# Designing a minibinder for an Acinetobacter Arm domain

A surface that mixes oily and charged side chains poses a double problem: a binder must cover the nonpolar parts without stranding a charge away from water. The target here, an Arm DNA-binding domain-containing protein from Acinetobacter, offered such a surface across its strands and an adjoining helix. All structures and effects below were computed, and none was measured in an experiment.

Target sequence: MSLTEIKVRQAHCKEKTCFLSDEDGLSLKIEPNGRKSWSYRYTDPKTKKRRRIQLGLYPDLSLKKARQVRDDFRDNNFCFEKET

Starting 94-residue binder: SEEDEEEMAEFMQRFLRNLSKLSDEEIRHYAEKFRRMLKKYGPERFFFYILVFIEAAPGGELYKLKKLIELLKEDSSSDSKFFSFLLKKVDKQQ

Modelled complex:
Amino acid sequence: MSLTEIKVRQAHCKEKTCFLSDEDGLSLKIEPNGRKSWSYRYTDPKTKKRRRIQLGLYPDLSLKKARQVRDDFRDNNFCFEKET
Amino acid sequence: SEEDEEEMAEFMQRFLRNLSKLSDEEIRHYAEKFRRMLKKYGPERFFFYILVFIEAAPGGELYKLKKLIELLKEDSSSDSKFFSFLLKKVDKQQ
């Protein structure tokens, strides 16, 4: 299910780091200390290994901007395959 | 690895925080550091972070990011298609 600005702002995890999923590999990582950051998970098309990368901190990187980075990467993933 | 991810994240956060304050000379020094990061970590993670910078940078600072990408493109023949895409993206963001 997609995130909303309200869900992102109000999200908390008490005991352990948790993740709230958006779509297409984007999720909000929430640490017990209240730190929120964007995580993007994808499958490396060459190696078939699943990768995860940290995009940046919420709210410095908004939900809208985090989605834009995901879309840009997803739309250009094919370009990285040509280097092999 | 966790160590590689922390090193990359710390470097990228420092760059973004300091972008507004960087001189042209400092941009050239960062280009050398970015080149080493590209060689160490490979193109996918590196370009992903540059995409984040394009979205996160204030509009008035995008020319500094453009200069950095141009310097990296000059030093890399194998990644020139990716750098050309990044330059196009910066131009669209402005």
């Amino acid at each position: 299910m997609s995130l909303t600005e309200i869900k992102v702002r109000q999200a908390h995890c008490k005991e352990k780091t948790c993740f709230l999923s958006d779509e297409d590999g984007l999720s909000l990582k929430i640490e017990p200390n209240g730190r929120k950051s964007w995580s993007y998970r994808y499958t490396d098309p060459k190696t078939k290994k699943r990768r995860r990368i940290q995009l940046g901190l919420y709210p410095d990187l908004s939900l809208k901007k985090a989605r834009q980075v995901r879309d840009d990467f997803r739309d250009n993933n094919f370009c990285f395959e040509k280097e092999t | 690895s966790e160590e590689d991810e922390e090193e990359m994240a710390e470097f990228m956060q420092r760059f973004l925080r300091n972008l507004s304050k960087l001189s042209d000379e400092e941009i050239r020094h960062y280009a050398e550091k970015f080149r080493r990061m590209l060689k160490k970590y490979g193109p996918e993670r590196f370009f992903f972070y540059i995409l984040v910078f394009i979205e996160a940078a204030p509009g008035g600072e995008l020319y500094k990011l453009k200069k950095l990408i141009e310097l990296l493109k000059e030093d890399s023949s194998s990644d020139s298609k990716f750098f050309s895409f990044l330059l196009k993206k910066v131009d669209k963001q402005q």

Each trial modified the working design, the best so far, and was compared with it. Edits always refer to the binder, and target residues are identified as such.

## Trial 1: F48Y and F85Y

F48, on binder helix 3, lay against target Y40, I53, L55, V69 and F73, while F85, on helix 5, touched target N76. Replacing both with tyrosine was expected to reduce affinity. No reliable bound arrangement emerged. A hydroxyl may be costly in the largely nonpolar patch around position 48, though either edit could have been responsible.

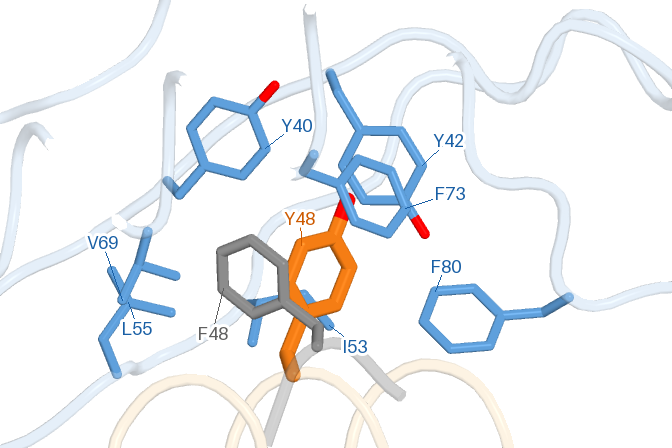
F48Y beside target Y40, I53, L55, V69 and F73, with the old side chain gray, the new one orange and target residues blue. Here and below, any dashes link polar atoms that lie close in one sampled model; the discussion ignores those that don't recur across predictions.

## Trial 2: A9Y and S76V

Neither A9, on helix 1, nor the loop residue S76 made lasting contact with the target. Predicted affinity rose, and both edits were kept. Y9 reached target Q54 and G56, while V76 stayed clear. Binder F85 also met target D72, although binder Y49 lost its hydrogen bond to the target Q54 backbone. The larger residue at position 9 probably helped by extending the interface.

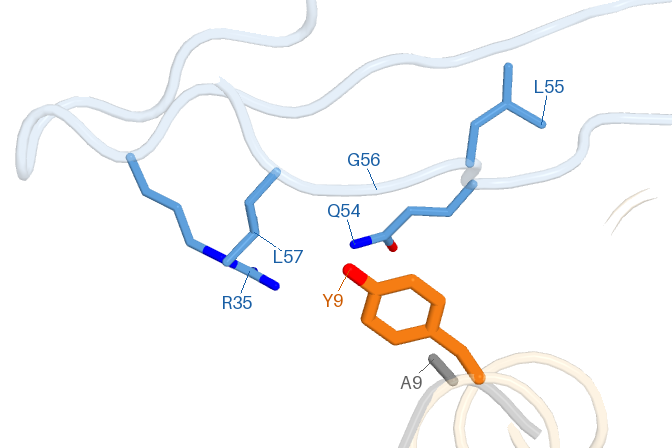
A9Y near target Q54, L55 and G56.

## Trial 3: D79E and F82H

The loop residue D79 had no consistent partner, whereas F82 on helix 5 covered target F78, C79 and F80. With these edits, predicted affinity fell. E79 only grazed target F80, and H82 kept both target phenylalanines but lost C79. Polar histidine may have suited this oily spot less well.

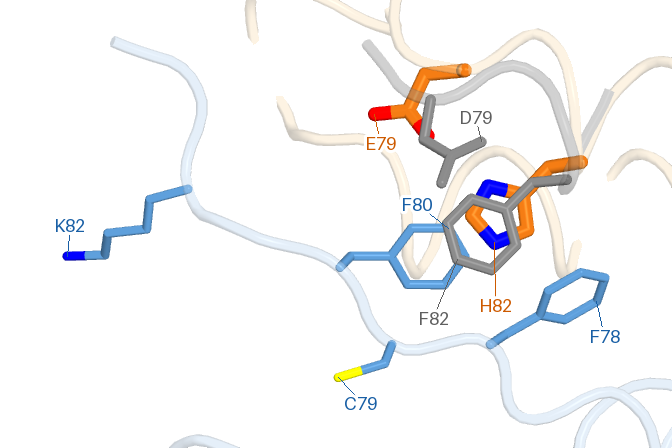
F82H and D79E beside target F78, C79 and F80.

## Trial 4: E6A and K89R

E6 on helix 1 brushed target Q54, and K89 on helix 5 both rested against target D72 and formed a salt bridge with it. The pair was expected to reduce affinity. A6 lost touch with the target, and R89 preserved the bridge without the packing. Either small loss could have mattered.

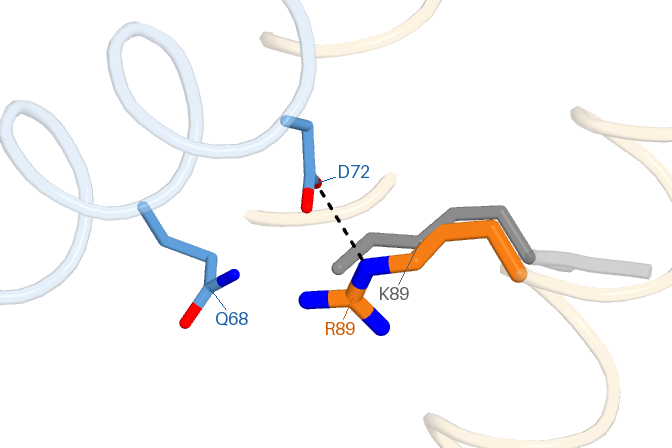
K89R with target Q68 and D72.

## Trial 5: F85K

F85 rested on target D72 and N76. Lysine in its place sharply lowered predicted affinity. The complex could no longer be modelled with confidence. Despite the nearby acid, this position apparently needed the ring's broad nonpolar surface more than a positive charge.

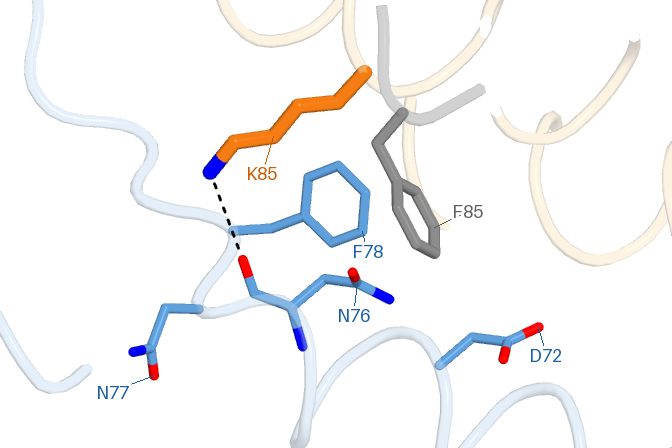
F85K near target D72 and N76.

## Trial 6: E6L and E55D

E6 skimmed target Q54. E55, on helix 3, lay along target K65, Q68 and V69, with a backbone hydrogen bond to K65 and its charge near target D72. Predicted affinity dropped. L6 made no lasting contact, and D55 retained the hydrogen bond and the like-charge neighbour but lost the packing. Aspartate was probably too short, though its effect was not isolated.

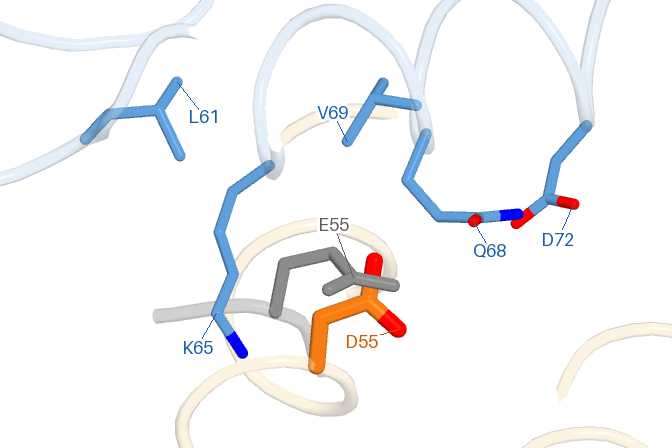
E55D beside target K65, Q68, V69 and D72.

## Trial 7: V52L and K89N

V52 on helix 3 sat against target L55 and V69, and K89 paired with target D72. A large fall in predicted affinity followed these edits. The binder's placement became uncertain, leaving crowding by leucine and removal of the positive charge as possible causes.

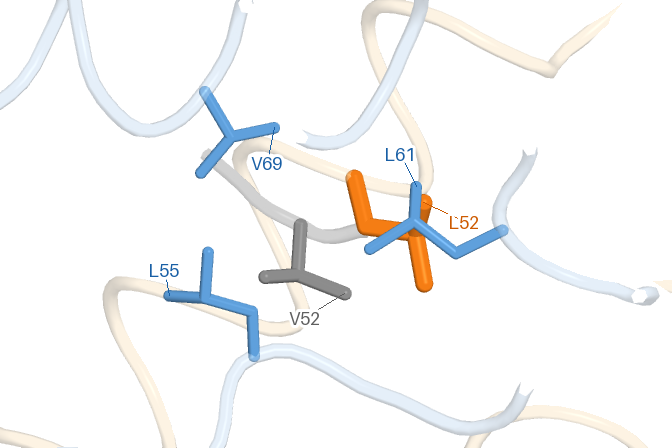
V52L among target L55, L61 and V69.

## Trial 8: F47D

F47 on helix 3 leaned on target F78 and F80. Aspartate was expected to reduce affinity greatly. No dependable binding position was found, plausibly because a small, water-seeking carboxylate was a poor substitute among aromatic rings.

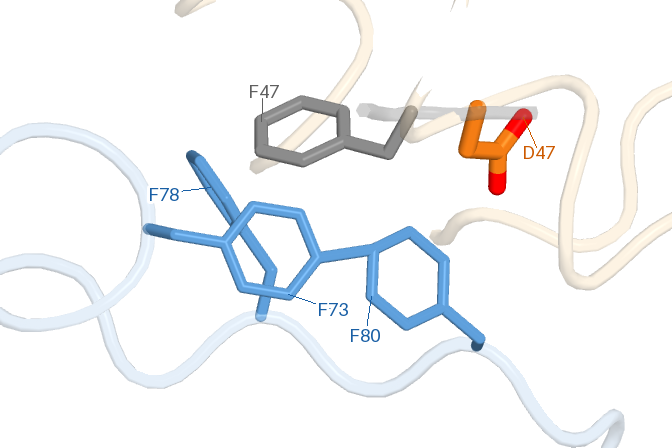
F47D near target F73, F78 and F80.

## Trial 9: F48L

F48 contacted target Y40, Y42, I53, L55, V69 and F73. Predicted affinity rose substantially with leucine, which entered the working design. L48 gave up target L55 and V69 but kept the rest. Meanwhile, binder Y9 and Y49 gained hydrogen bonds to target Q54, and binder F47 reached target N76. A smaller nonpolar side chain may have let the surrounding interface settle more closely.

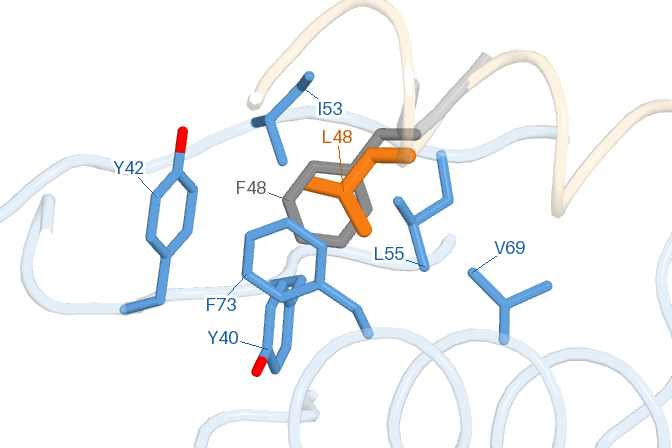
F48L among target Y40, Y42, I53, L55, V69 and F73.

## Trial 10: L48F and E55D

L48 nestled against target Y40, Y42, I53 and F73, while E55 ran along target K65, Q68 and V69. Together, the edits lowered predicted affinity steeply. F48 recovered target L55 and V69, but D55 again lost its packing, and binder Y9 came away from target Q54 and G56. This was consistent with the ring holding other parts of the interface apart, although D55 may have contributed.

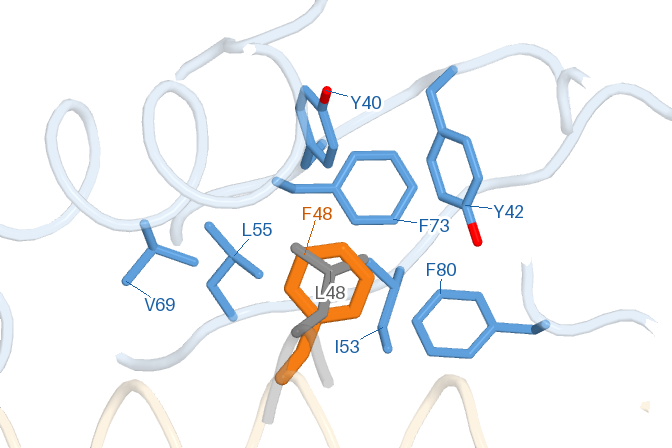
L48F among target Y40, Y42, I53, L55, V69 and F73.

## Trial 11: E44L and K89Y

E44 on helix 3 touched target P45, F73 and F80, with its charge close to target D44. K89 bridged to target D72. Predicted affinity fell markedly. L44 removed the like-charge pairing and added target Y42, while Y89 offered D72 only a neutral hydrogen bond and packing. Binder F85 lost contact with D72. The missing salt bridge was the likelier cause.

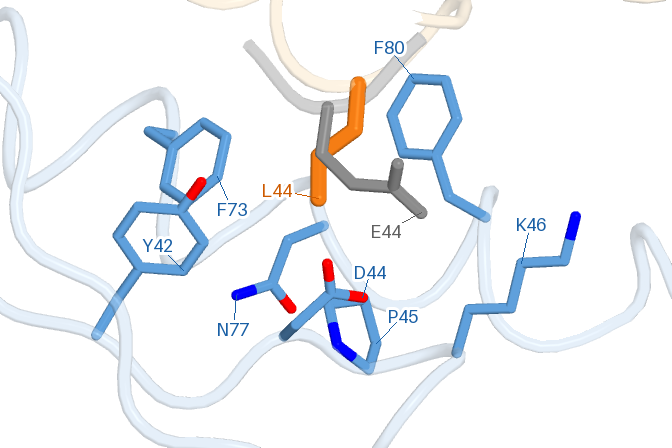
E44L near target Y42, D44, P45, F73 and F80.

## Trial 12: E44R and F82M

E44 still faced the like charge of target D44, and F82 rested on target F80. These edits were expected to enhance affinity and were carried forward. R44 formed a salt bridge with D44 while keeping target P45, F73 and F80, and M82 stayed on F80. Turning repulsion into attraction probably helped, though methionine's share was unknown.

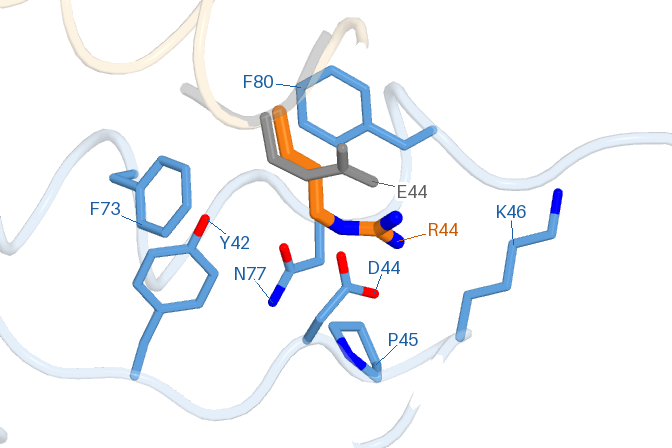
E44R near target D44, P45, F73 and F80.

## Trial 13: R44N and L51I

R44 bridged to target D44 and lay across target P45, F73 and F80. L51 on helix 3 touched target V69, D72 and F73. The result was a large loss of predicted affinity. I51 kept the same partners, but N44 reached only F73, suggesting that asparagine lacked the useful length and charge of arginine.

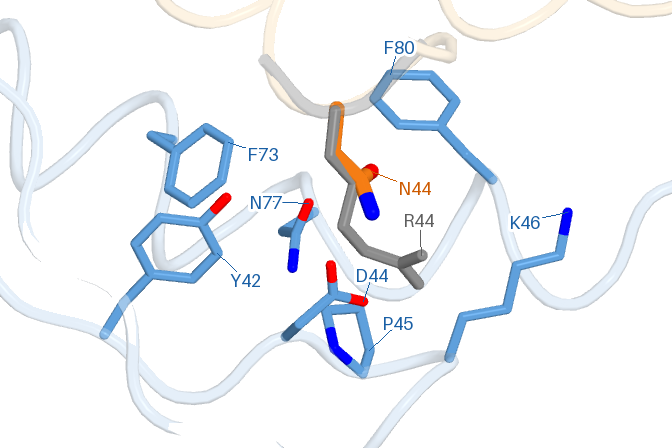
R44N near target D44, P45, F73 and F80.

## Trial 14: Y9K and E55L

Y9 covered target Q54, L55 and G56, and E55 lay along target K65, Q68 and V69. Predicted affinity declined. K9 lost the ring's contacts and put a positive charge near target R35, a plausible penalty. L55 in the binder escaped the repulsion from target D72 but no longer packed against K65, so its own effect was unclear.

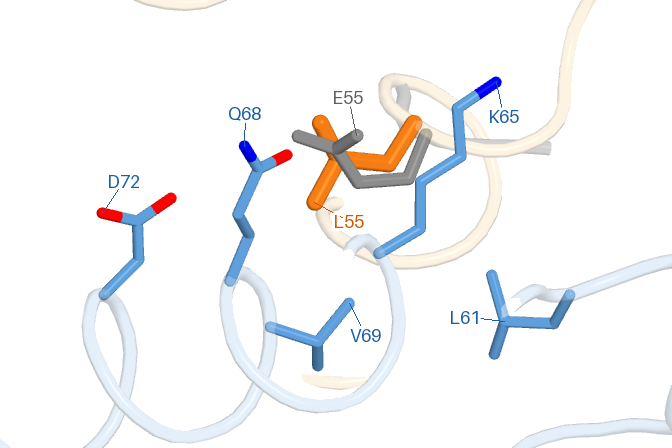
E55L beside target K65, Q68, V69 and D72.

## Trial 15: Y49I and D79N

Y49 on helix 3 touched target I53 and hydrogen-bonded to the target Q54 backbone, while D79 had no regular partner. Predicted affinity increased, and both edits were retained. Neither new residue held a steady contact, although binder F85 gained target C79. The contacts did not readily explain the improvement.

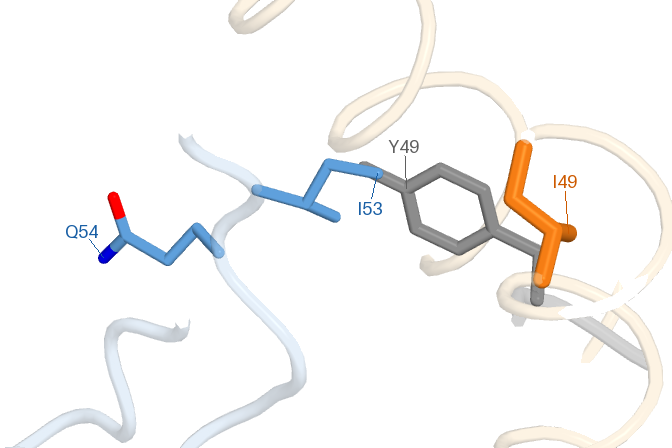
Y49I near target I53 and Q54.

## Trial 16: E55T and K89D

E55 lay along target K65, Q68 and V69, and K89 complemented target D72. These substitutions were expected to reduce affinity severely. T55 lost Q68 and the backbone hydrogen bond to K65, while D89 confronted D72 with another negative charge. Both changes probably cost something.

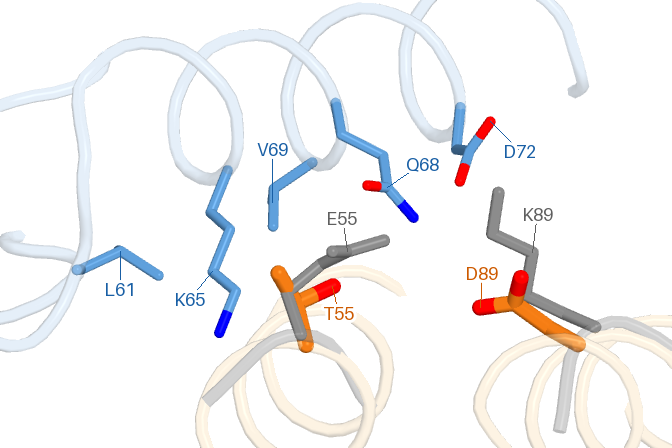
E55T and K89D near target K65, Q68, V69 and D72.

## Trial 17: K81R and M82V

On helix 5, K81 touched target C79 and formed a salt bridge with target E83, while M82 lay on target F80. Predicted affinity was essentially unchanged, and the working design stayed as it was. R81 traded its contacts for target F78, and V82 remained on F80. This edge appeared tolerant of such substitutions.

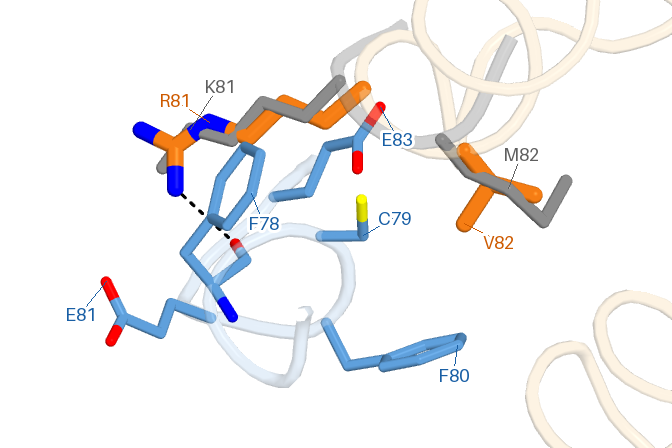
K81R and M82V near target F78, C79, F80 and E83.

## The resulting design

The best design came from trial 15 and carried A9Y, E44R, F48L, Y49I, S76V, D79N and F82M. Its interface was modelled confidently, and its predicted affinity was far above that of the starting binder.

Final sequence: SEEDEEEMYEFMQRFLRNLSKLSDEEIRHYAEKFRRMLKKYGPRRFFLIILVFIEAAPGGELYKLKKLIELLKEDVSSNSKMFSFLLKKVDKQQ

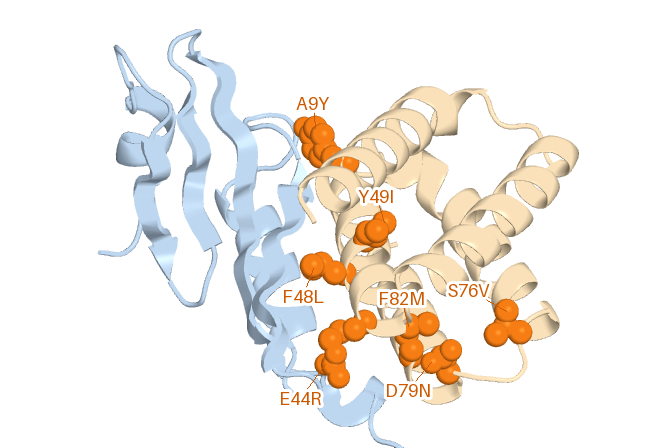
The final complex, with the target pale blue, the binder pale orange and side chains that differ from the start shown as orange spheres.

## What the target wants from a binder

The predictions favored a nonpolar core on binder helix 3, with F47, L48, L51 and V52 covering the area around target Y40, I53, L55, V69 and F73. Single edits gave the firmest guidance: leucine over phenylalanine at 48, and phenylalanine over aspartate at 47 or lysine at 85.

Paired edits suggested the rest. The predictions favored long, positive side chains facing the target's acids, with R44 at target D44 and K89 at target D72. They also favored tyrosine at 9 over target Q54 and G56, glutamate's reach at 55, and a nonpolar residue at 82 against target F80. The changes to avoid were charges replacing the interface aromatics, extra bulk at 48, shorter side chains at 55, and loss of the positive charge at 44 or 89.